The target is a Mycosphaerellaceae protein of the winged helix-like DNA-binding domain superfamily.

Target sequence: MDARIDRDAQLKQLGSQSRLPTQTWYEWFWGIKTKGGPARAIDAATSESLRTAFIQMLDQTEPPAVFKPSEVATQLKQSQLADLGYEKWEEALPAVYHLAFEYREIGEAVILRKGKLLPEDASIEDLDGPIKIGRASS

Starting minibinder: DMEEVDRRLKELEELAEKYNDRKIKLLVLAFKNRVKYYKRIIEESGSPEVAREKIEALEEFGRKVAAAVMREIAKLLQ

In silico complex, binder last:
Amino acid sequence: MDARIDRDAQLKQLGSQSRLPTQTWYEWFWGIKTKGGPARAIDAATSESLRTAFIQMLDQTEPPAVFKPSEVATQLKQSQLADLGYEKWEEALPAVYHLAFEYREIGEAVILRKGKLLPEDASIEDLDGPIKIGRASS
Amino acid sequence: DMEEVDRRLKELEELAEKYNDRKIKLLVLAFKNRVKYYKRIIEESGSPEVAREKIEALEEFGRKVAAAVMREIAKLLQ
């Protein structure tokens, strides 16, 4: 009883902490992904439909223009979201972030945070807020 | 040319199988997906200019993916 009650209180406190002003964007963002299972985001990032949408946005976005991850995720039709096990396009956002970092590694994308290039050694776990994505100049 | 693109993709797929590494497999998947997508664009366009442009882009992208794969292999061999 007592251990179960302590555990329930801890879980409620963690959920309540998602609304605190000190919660990092990363903790909030990955909290959503973690509750939906981290494997879902990784699997979704292998999806042909999502990868095609990402490549289309890269091709359409002339440097120095940028696009938001939501502009990729909202291109998915409801049937494509359902194939990924998603009900809403927002659930695909972590997968788009993974694609952005993958394409940066290849040299095809740049990632911006607050209008500045993300440092090359920064990983997705280092993010403190939303990103924008650009096609790398060739 | 498209034959060179297909040859490179096959070579990278063989490397991904040889090292059985998730990151290498994802990099090769990036190349495979783009080849499939651009082949569709080329077929739908019917334009030799579009074909030339997209094939050149695939050759350049393939070189970038190959370089990324080689960097990952080097990390595995450290």
């Amino acid at each position: 009883m007592d251990a179960r009650i302590d555990r329930d209180a801890q879980l409620k406190q963690l959920g309540s902490q998602s609304r605190l002003p000190t919660q990092t964007w990363y903790e909030w963002f990955w909290g959503i992904k973690t509750k939906g299972g981290p494997a879902r985001a990784i699997d979704a990032a292998t999806s042909e439909s999502l990868r095609t949408a990402f490549i289309q946005m890269l091709d359409q976005t002339e440097p120095p223009a940028v696009f938001k991850p939501s502009e990729v995720a909202t291109q998915l039709k409801q049937s494509q979201l359902a194939d990924l096990g998603y009900e809403k396009w927002e659930e695909a956002l972590p997968a788009v972030y993974h694609l952005a970092f993958e394409y940066r590694e290849i040299g095809e994308a740049v990632i911006l945070r607050k209008g500045k290039l993300l440092p090359e050694d920064a990983s997705i776990e280092d993010l403190d807020g939303p990103i924008k994505i650009g096609r790398a100049s060739s | 040319d498209m034959e060179e693109v297909d040859r490179r993709l096959k070579e990278l797929e063989e490397l991904a199988e040889k090292y059985n590494d998730r990151k290498i497999k994802l990099l090769v998947l990036a190349f495979k997906n783009r080849v499939k997508y651009y082949k569709r664009i080329i077929e739908e366009s019917g334009s030799p200019e579009v074909a030339r442009e997209k094939i050149e882009a695939l050759e350049e992208f393939g070189r970038k993916v190959a370089a990324a794969v080689m960097r990952e292999i080097a990390k595995l061999l450290q």

All structures and binding outcomes described here are computed predictions, and none has been measured experimentally.

The p.Leu29Tyr variant is set against the starting design, and its predicted binding is found to be inferior. On binder helix 2, Leu29 rests against target Thr46 and Arg51. Tyrosine keeps both contacts and adds a hydrogen bond to the Thr46 backbone, but binder Ala30 loses target Tyr103, and binder Arg34 loses its salt bridge to target Asp59. The larger ring may unseat the helix, and Leu29 stays.

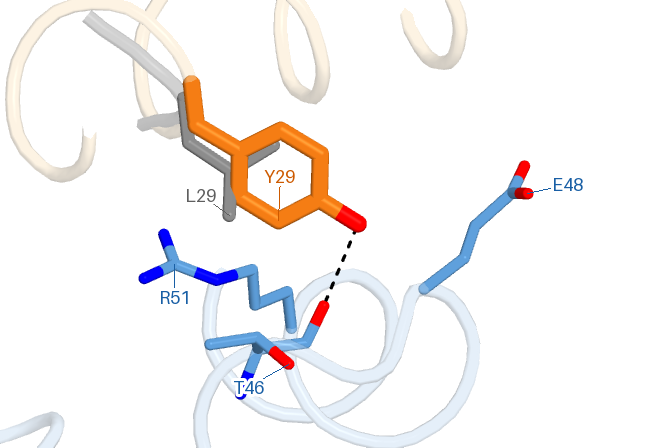
The p.Leu29Tyr site with target Thr46, Glu48 and Arg51; in close-ups, the old side chain is gray, the new one orange and target residues blue. Here and below, any dashes link polar atoms that lie close in one sampled model; the discussion ignores those that don't recur across predictions.

If p.Val65Ile/p.Ala68Tyr is made in this binder, predicted binding goes down sharply. On helix 3, position 65 gives up its contact with target Ile106, which Tyr68 now meets. Despite some new contacts elsewhere, binder Phe61 loses target Tyr103, and helix 2 loses contacts with target Thr52 and Asp59. Added bulk may be responsible, though this pair alone cannot apportion the blame. Neither substitution is kept.

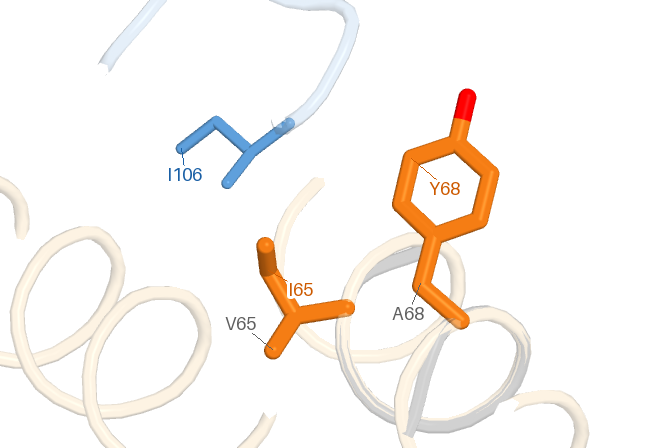
The p.Val65Ile/p.Ala68Tyr sites with target Ile106, the old binder superimposed on the new pose.

For p.Leu29Asp/p.Arg71His, the predicted call is much worse. Binder Asp29 trades leucine's packing for a salt bridge to target Arg51, but lies near the like charge of target Glu102. On helix 3, His71 lacks arginine's hydrogen bond to the backbone of target Glu105, and the binder as a whole shifts. Either change could contribute, and both are discarded.

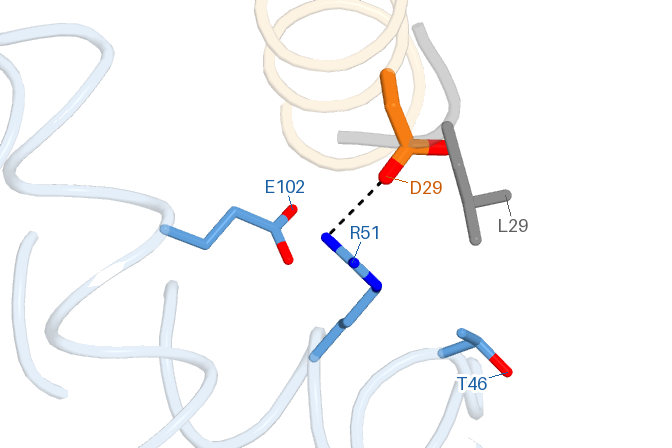
The p.Leu29Asp site with target Thr46, Arg51 and Glu102.

Should p.Arg22Ser be made, recognition of the target is expected to continue essentially unaltered. Arg22, on binder helix 2, only grazes target Ile42, and serine makes no lasting contact, so there seems little to lose. The starting design remains the best design so far.

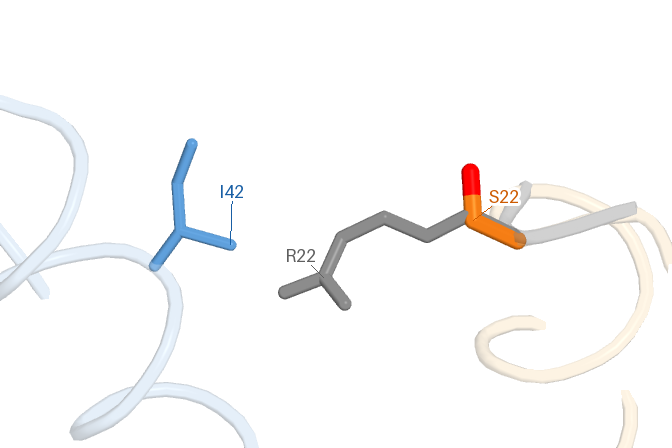
The p.Arg22Ser site with target Ile42.

Of the two, the best design so far and the p.Ala30Ser variant, the better predicted binder is the variant. Serine preserves alanine's contact from helix 2 to target Tyr103 and adds hydrogen bonds to target Arg51 and Glu102. Its hydroxyl appears to satisfy these charged neighbours while taking little extra room. Ser30 is carried forward.

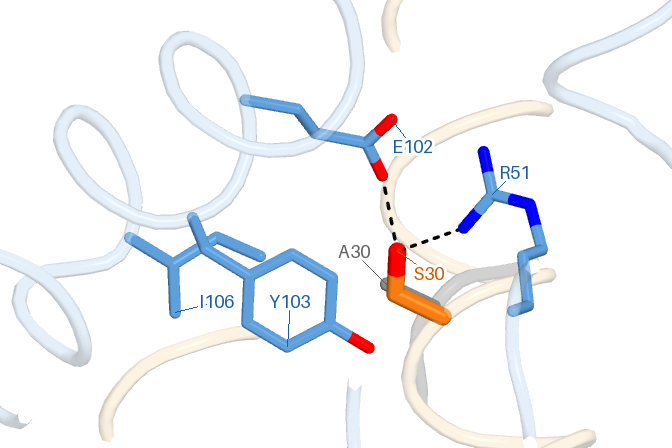
The p.Ala30Ser site with target Arg51, Glu102, Tyr103 and Ile106.

The p.Lys36Arg variant is set against the best design so far, and its modelled binding is indistinguishable. Lys36, on binder helix 2, both lies along target Glu48 and forms a salt bridge with it. Arginine keeps only the salt bridge, suggesting that the close packing matters little. Lys36 stays.

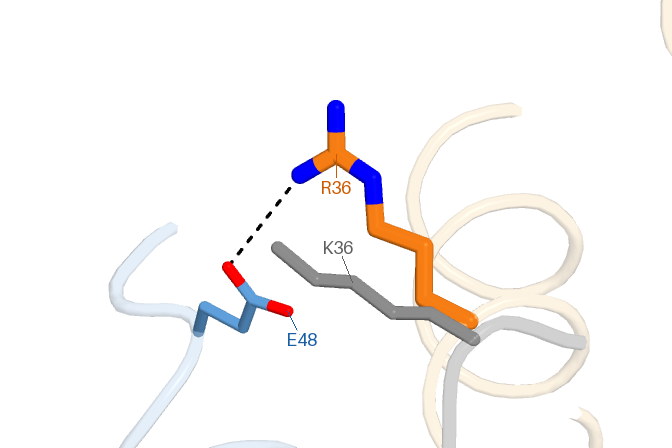
The p.Lys36Arg site with target Glu48.

If p.Leu27Tyr is made, computed binding falls steeply. Both side chains reach target Ile106 from helix 2, and the only contact lost is between binder Asn33 and target Arg51. The ring may fit less well than leucine, but the contacts do not explain so large a decline. Leu27 is retained.

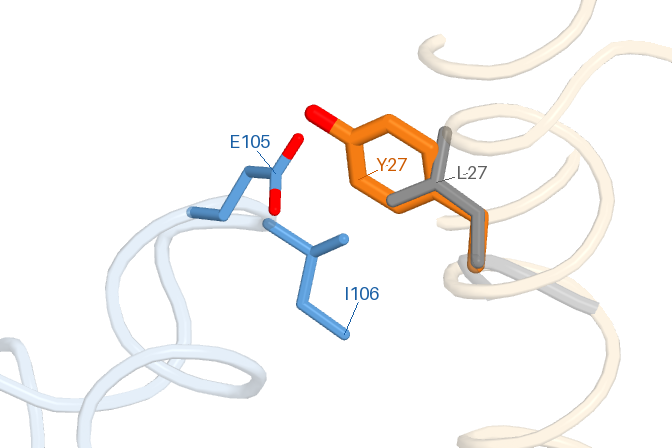
The p.Leu27Tyr site with target Glu105 and Ile106, the old binder superimposed on the new pose.

For p.Tyr37Glu, the prediction is far worse binding. Tyr37, on binder helix 2, spreads across target Thr52, Ile55 and Gln56, whereas the glutamate variant cannot be placed reliably on the target. A short, charged side chain probably cannot replace the broad aromatic surface, and it may be repelled by nearby target Asp59. Tyr37 stays.

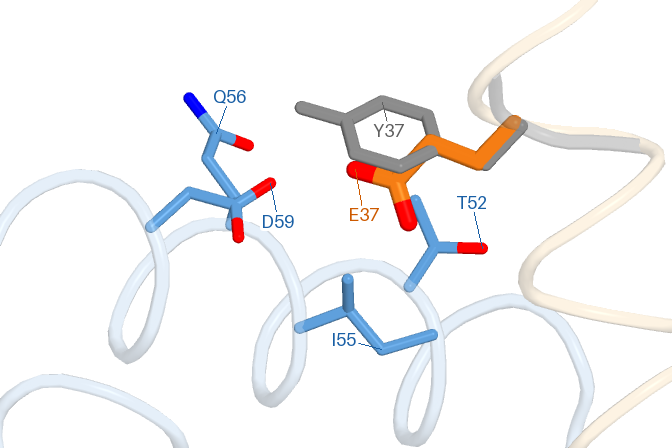
The p.Tyr37Glu site with target Thr52, Ile55, Gln56 and Asp59, the variant superimposed on the earlier design's pose.

Should p.Phe61Pro be made, recognition is predicted to deteriorate. Phe61, on binder helix 3, nestles against target Tyr103, Ile106 and Glu108, and proline holds none of them. The binder moves, picking up contacts through residues 22, 23 and 26 but losing the hydrogen bonds of its Ser30. Removal of the ring and proline's tendency to disrupt helices are both plausible causes. Phe61 is kept.

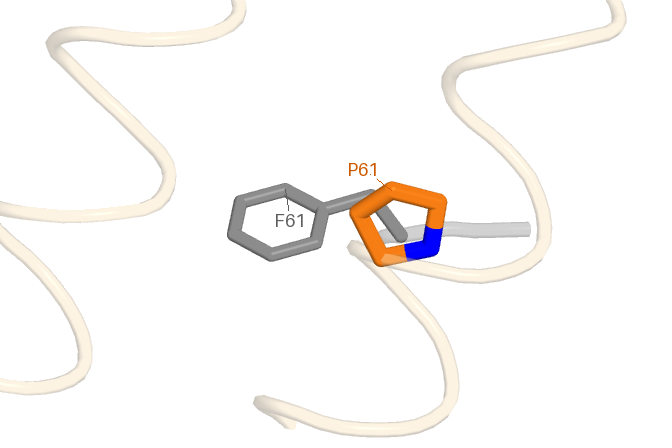
The p.Phe61Pro site, the old binder superimposed on the new pose, with no target residue near enough to draw.

Between the best design so far and the p.Val65Ile variant, the better predicted binder is the existing design, by a wide margin. Isoleucine still meets target Ile106, yet binder Lys36, Tyr37 and Phe61 lose their packing against target Glu48, Thr52 and Tyr103, respectively. The latter two losses also accompany p.Val65Ile/p.Ala68Tyr, suggesting that even one extra carbon here disturbs a tight fit. Val65 stays.

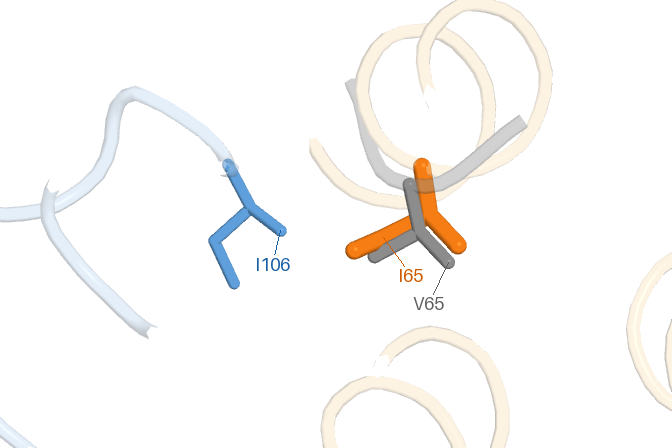
The p.Val65Ile site with target Ile106.

The p.Arg22Ser/p.Leu26His variant is set against the best design so far, and its predicted binding proves superior. On helix 2, position 22 has no persistent target contact before or after. His26, like leucine, skims target Thr46, Arg51 and Glu102, and it also brushes Ile42. Since p.Arg22Ser alone is neutral in the starting design, histidine is the likelier contributor, although such light contacts hardly explain the gain. Both substitutions are carried forward.

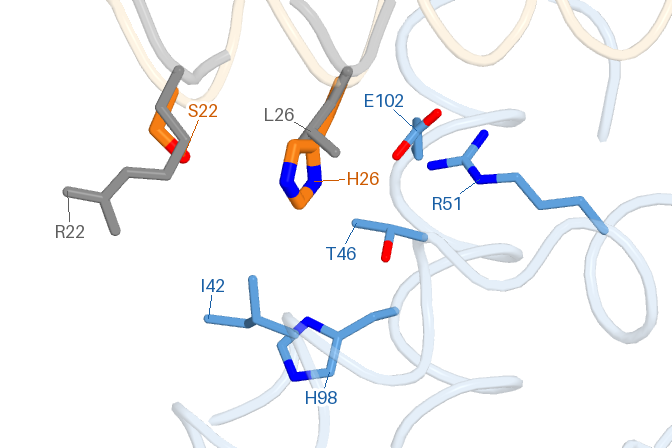
The p.Arg22Ser/p.Leu26His sites with target Ile42, Thr46, Arg51, His98 and Glu102.

If p.Asn33Val/p.Glu60Arg/p.Glu72Arg is made, predicted binding goes up. Val33, on binder helix 2, keeps asparagine's contact with target Arg51 and adds target Glu48. On helix 3, neither new arginine engages the target steadily, but the replaced Glu60 only skirts target Ser138, and Glu72 sits near the like charge of target Glu105. The salt bridge to Glu105 passes from binder Arg71 to binder Lys23. Better packing and reduced repulsion may both help, and all three substitutions are adopted without individual credit.

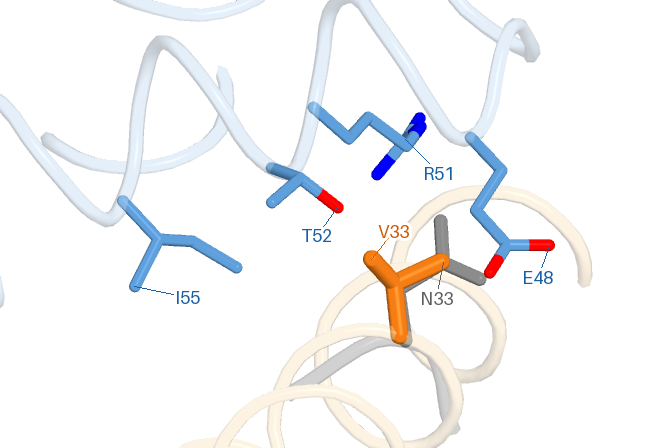
The p.Asn33Val site with target Glu48, Arg51, Thr52 and Ile55.

For p.Arg63Leu, the computed call is much worse. Arg63, on binder helix 3, has no stable partner on the target, while leucine comes to rest against target Gln60. This added contact does not account for the decline, and Arg63 is retained.

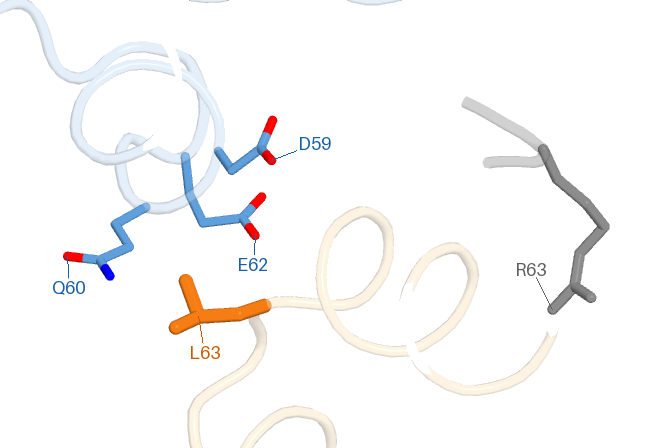
The p.Arg63Leu site with target Asp59, Gln60 and Glu62, the old binder superimposed on the new pose.

Should p.His26Arg be made, modelled recognition remains about the same. In the best design so far, binder His26 now lies against target Ile42 and Thr46. Arginine keeps only Ile42, which suggests some latitude at this part of the interface. His26 stays.

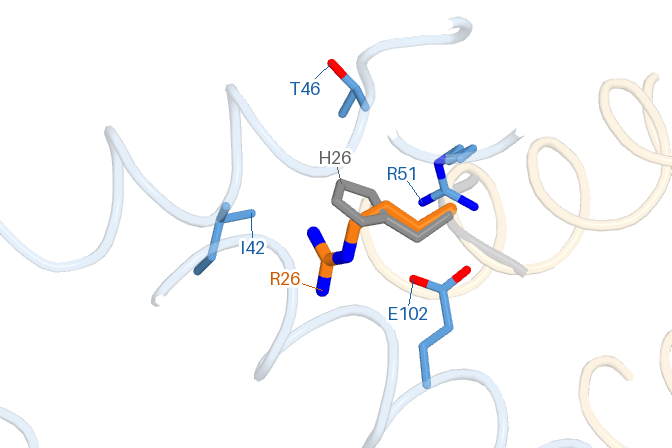
The p.His26Arg site with target Ile42, Thr46, Arg51 and Glu102.

Of the best design so far and the p.Arg71Lys variant, neither is predicted to be the better binder. Lysine preserves the positive charge on helix 3 but drops the hydrogen bond to the backbone of target Glu105. That bond therefore seems dispensable, at least while the charge remains. Arg71 is kept.

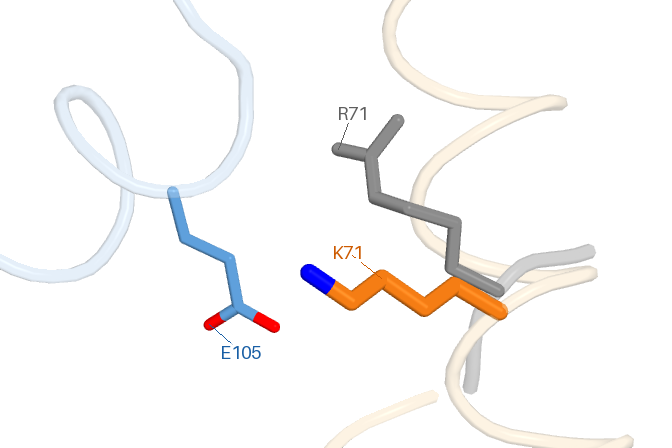
The p.Arg71Lys site with target Glu105.

The p.Ser30Ile variant is set against the best design so far, and its predicted binding is markedly inferior. Isoleucine touches target Glu102, Tyr103 and Ile106 but cannot make serine's hydrogen bonds. Binder Leu27 and Phe61 also lose target Ile106 and Tyr103, respectively, and binder Lys64 loses its hydrogen bond to the backbone of target Gly107. The branched side chain probably crowds a site suited to small residues, and Ser30 stays.

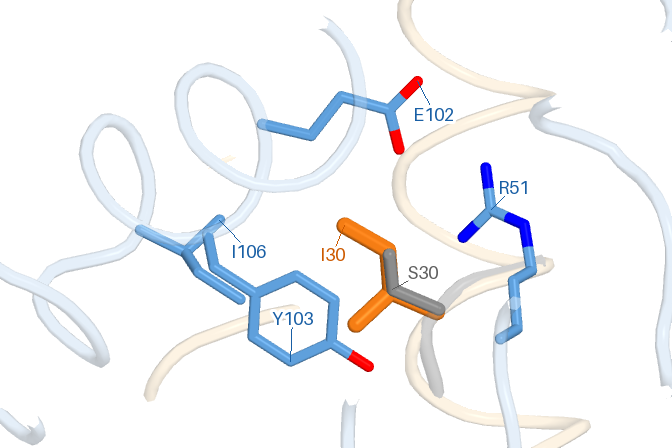
The p.Ser30Ile site with target Arg51, Glu102, Tyr103 and Ile106.

If p.His26Met/p.Leu29Tyr/p.Tyr38Phe is made, all on helix 2, expected binding drops greatly. Met26 keeps target Thr46 but exchanges target Ile42 for Glu102, and binder Tyr29 again bonds to the Thr46 backbone. Binder Phe38, lacking tyrosine's hydroxyl, loses the hydrogen bond to target Asp59 and most of the contact with it. Because p.Leu29Tyr is unfavorable alone in the starting design, it may contribute here, but the other two effects cannot be separated. None is kept.

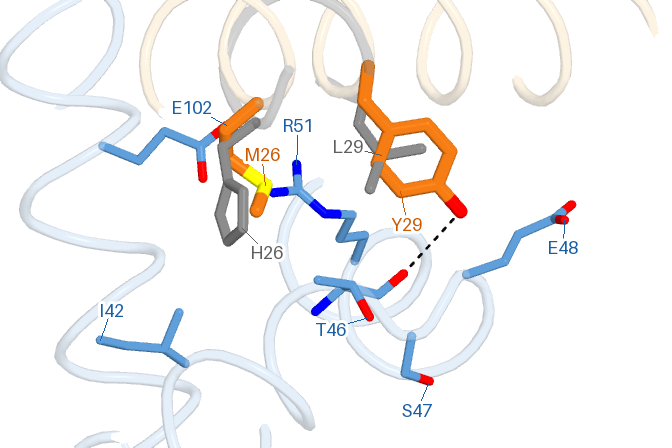
The p.His26Met/p.Leu29Tyr sites with target Ile42, Thr46, Ser47, Glu48, Arg51 and Glu102.

For p.Ser30Ala/p.Lys36Ala, the predicted call is no appreciable difference. Binder Ala30 retains target Tyr103 without serine's hydrogen bonds, and binder Ala36 scarcely reaches target Glu48. Binder Arg40 takes over the salt bridge to Glu48, which may compensate. Given the earlier benefit of serine, opposing effects are also possible, but neither substitution is tested alone in this design. The pair is not adopted.

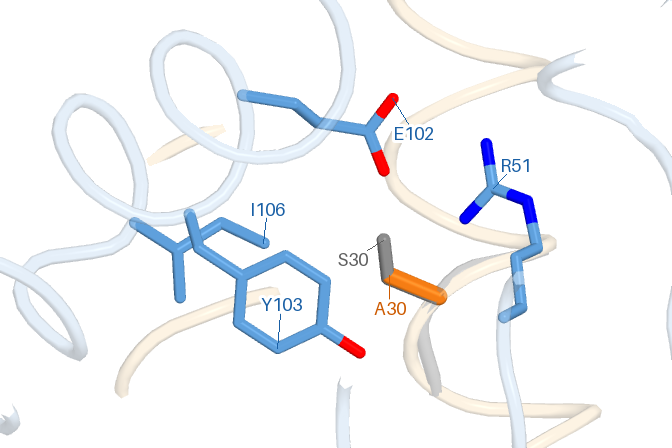
The p.Ser30Ala site with target Arg51, Glu102, Tyr103 and Ile106.

The best design overall carries p.Arg22Ser/p.Leu26His/p.Ala30Ser/p.Asn33Val/p.Glu60Arg/p.Glu72Arg. It is predicted to bind far better than the starting design, and its interface is modelled with confidence.

Final sequence: DMEEVDRRLKELEELAEKYNDSKIKHLVLSFKVRVKYYKRIIEESGSPEVAREKIEALERFGRKVAAAVMRRIAKLLQ

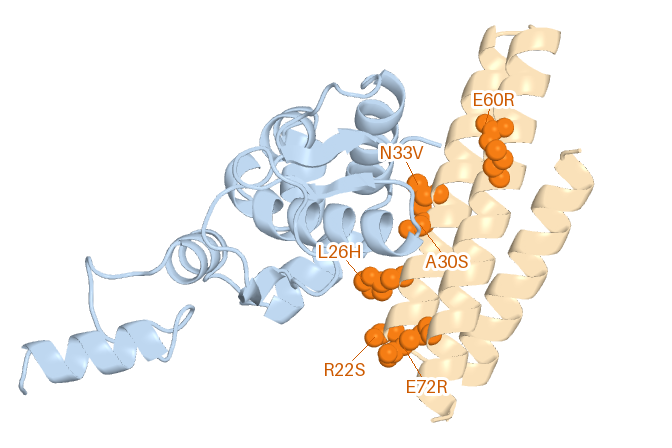
The final complex, with the target pale blue, the binder pale orange and side chains that differ from the start as orange spheres.

The predictions favor a binder whose helices 2 and 3 fit closely around target Tyr103 and Ile106, using leucine at binder position 27, phenylalanine at 61 and valine at 65. Position 30 should be small: serine, which bonds to target Arg51 and Glu102, is preferred to alanine as a single change, although alanine is tolerated alongside p.Lys36Ala. Binder Leu29 covers target Thr46 and Arg51, and the ring of binder Tyr37 covers target Thr52, Ile55 and Gln56. Binder Arg34, Tyr38 and Lys64 provide polar partners for target Asp59 and Glu108, though none is tested alone.

The predictions also favor histidine or arginine at binder position 26 and, as a group, valine at 33 with arginines replacing the glutamates at 60 and 72. Lysine and arginine serve about equally at 36 and 71, and position 22 accepts serine or arginine. They disfavor extra bulk at 27, 29 and 65, isoleucine at 30, glutamate at 37, proline at 61 and leucine at 63. Against this target, a new contact often fails to improve predicted binding when established packing is lost elsewhere.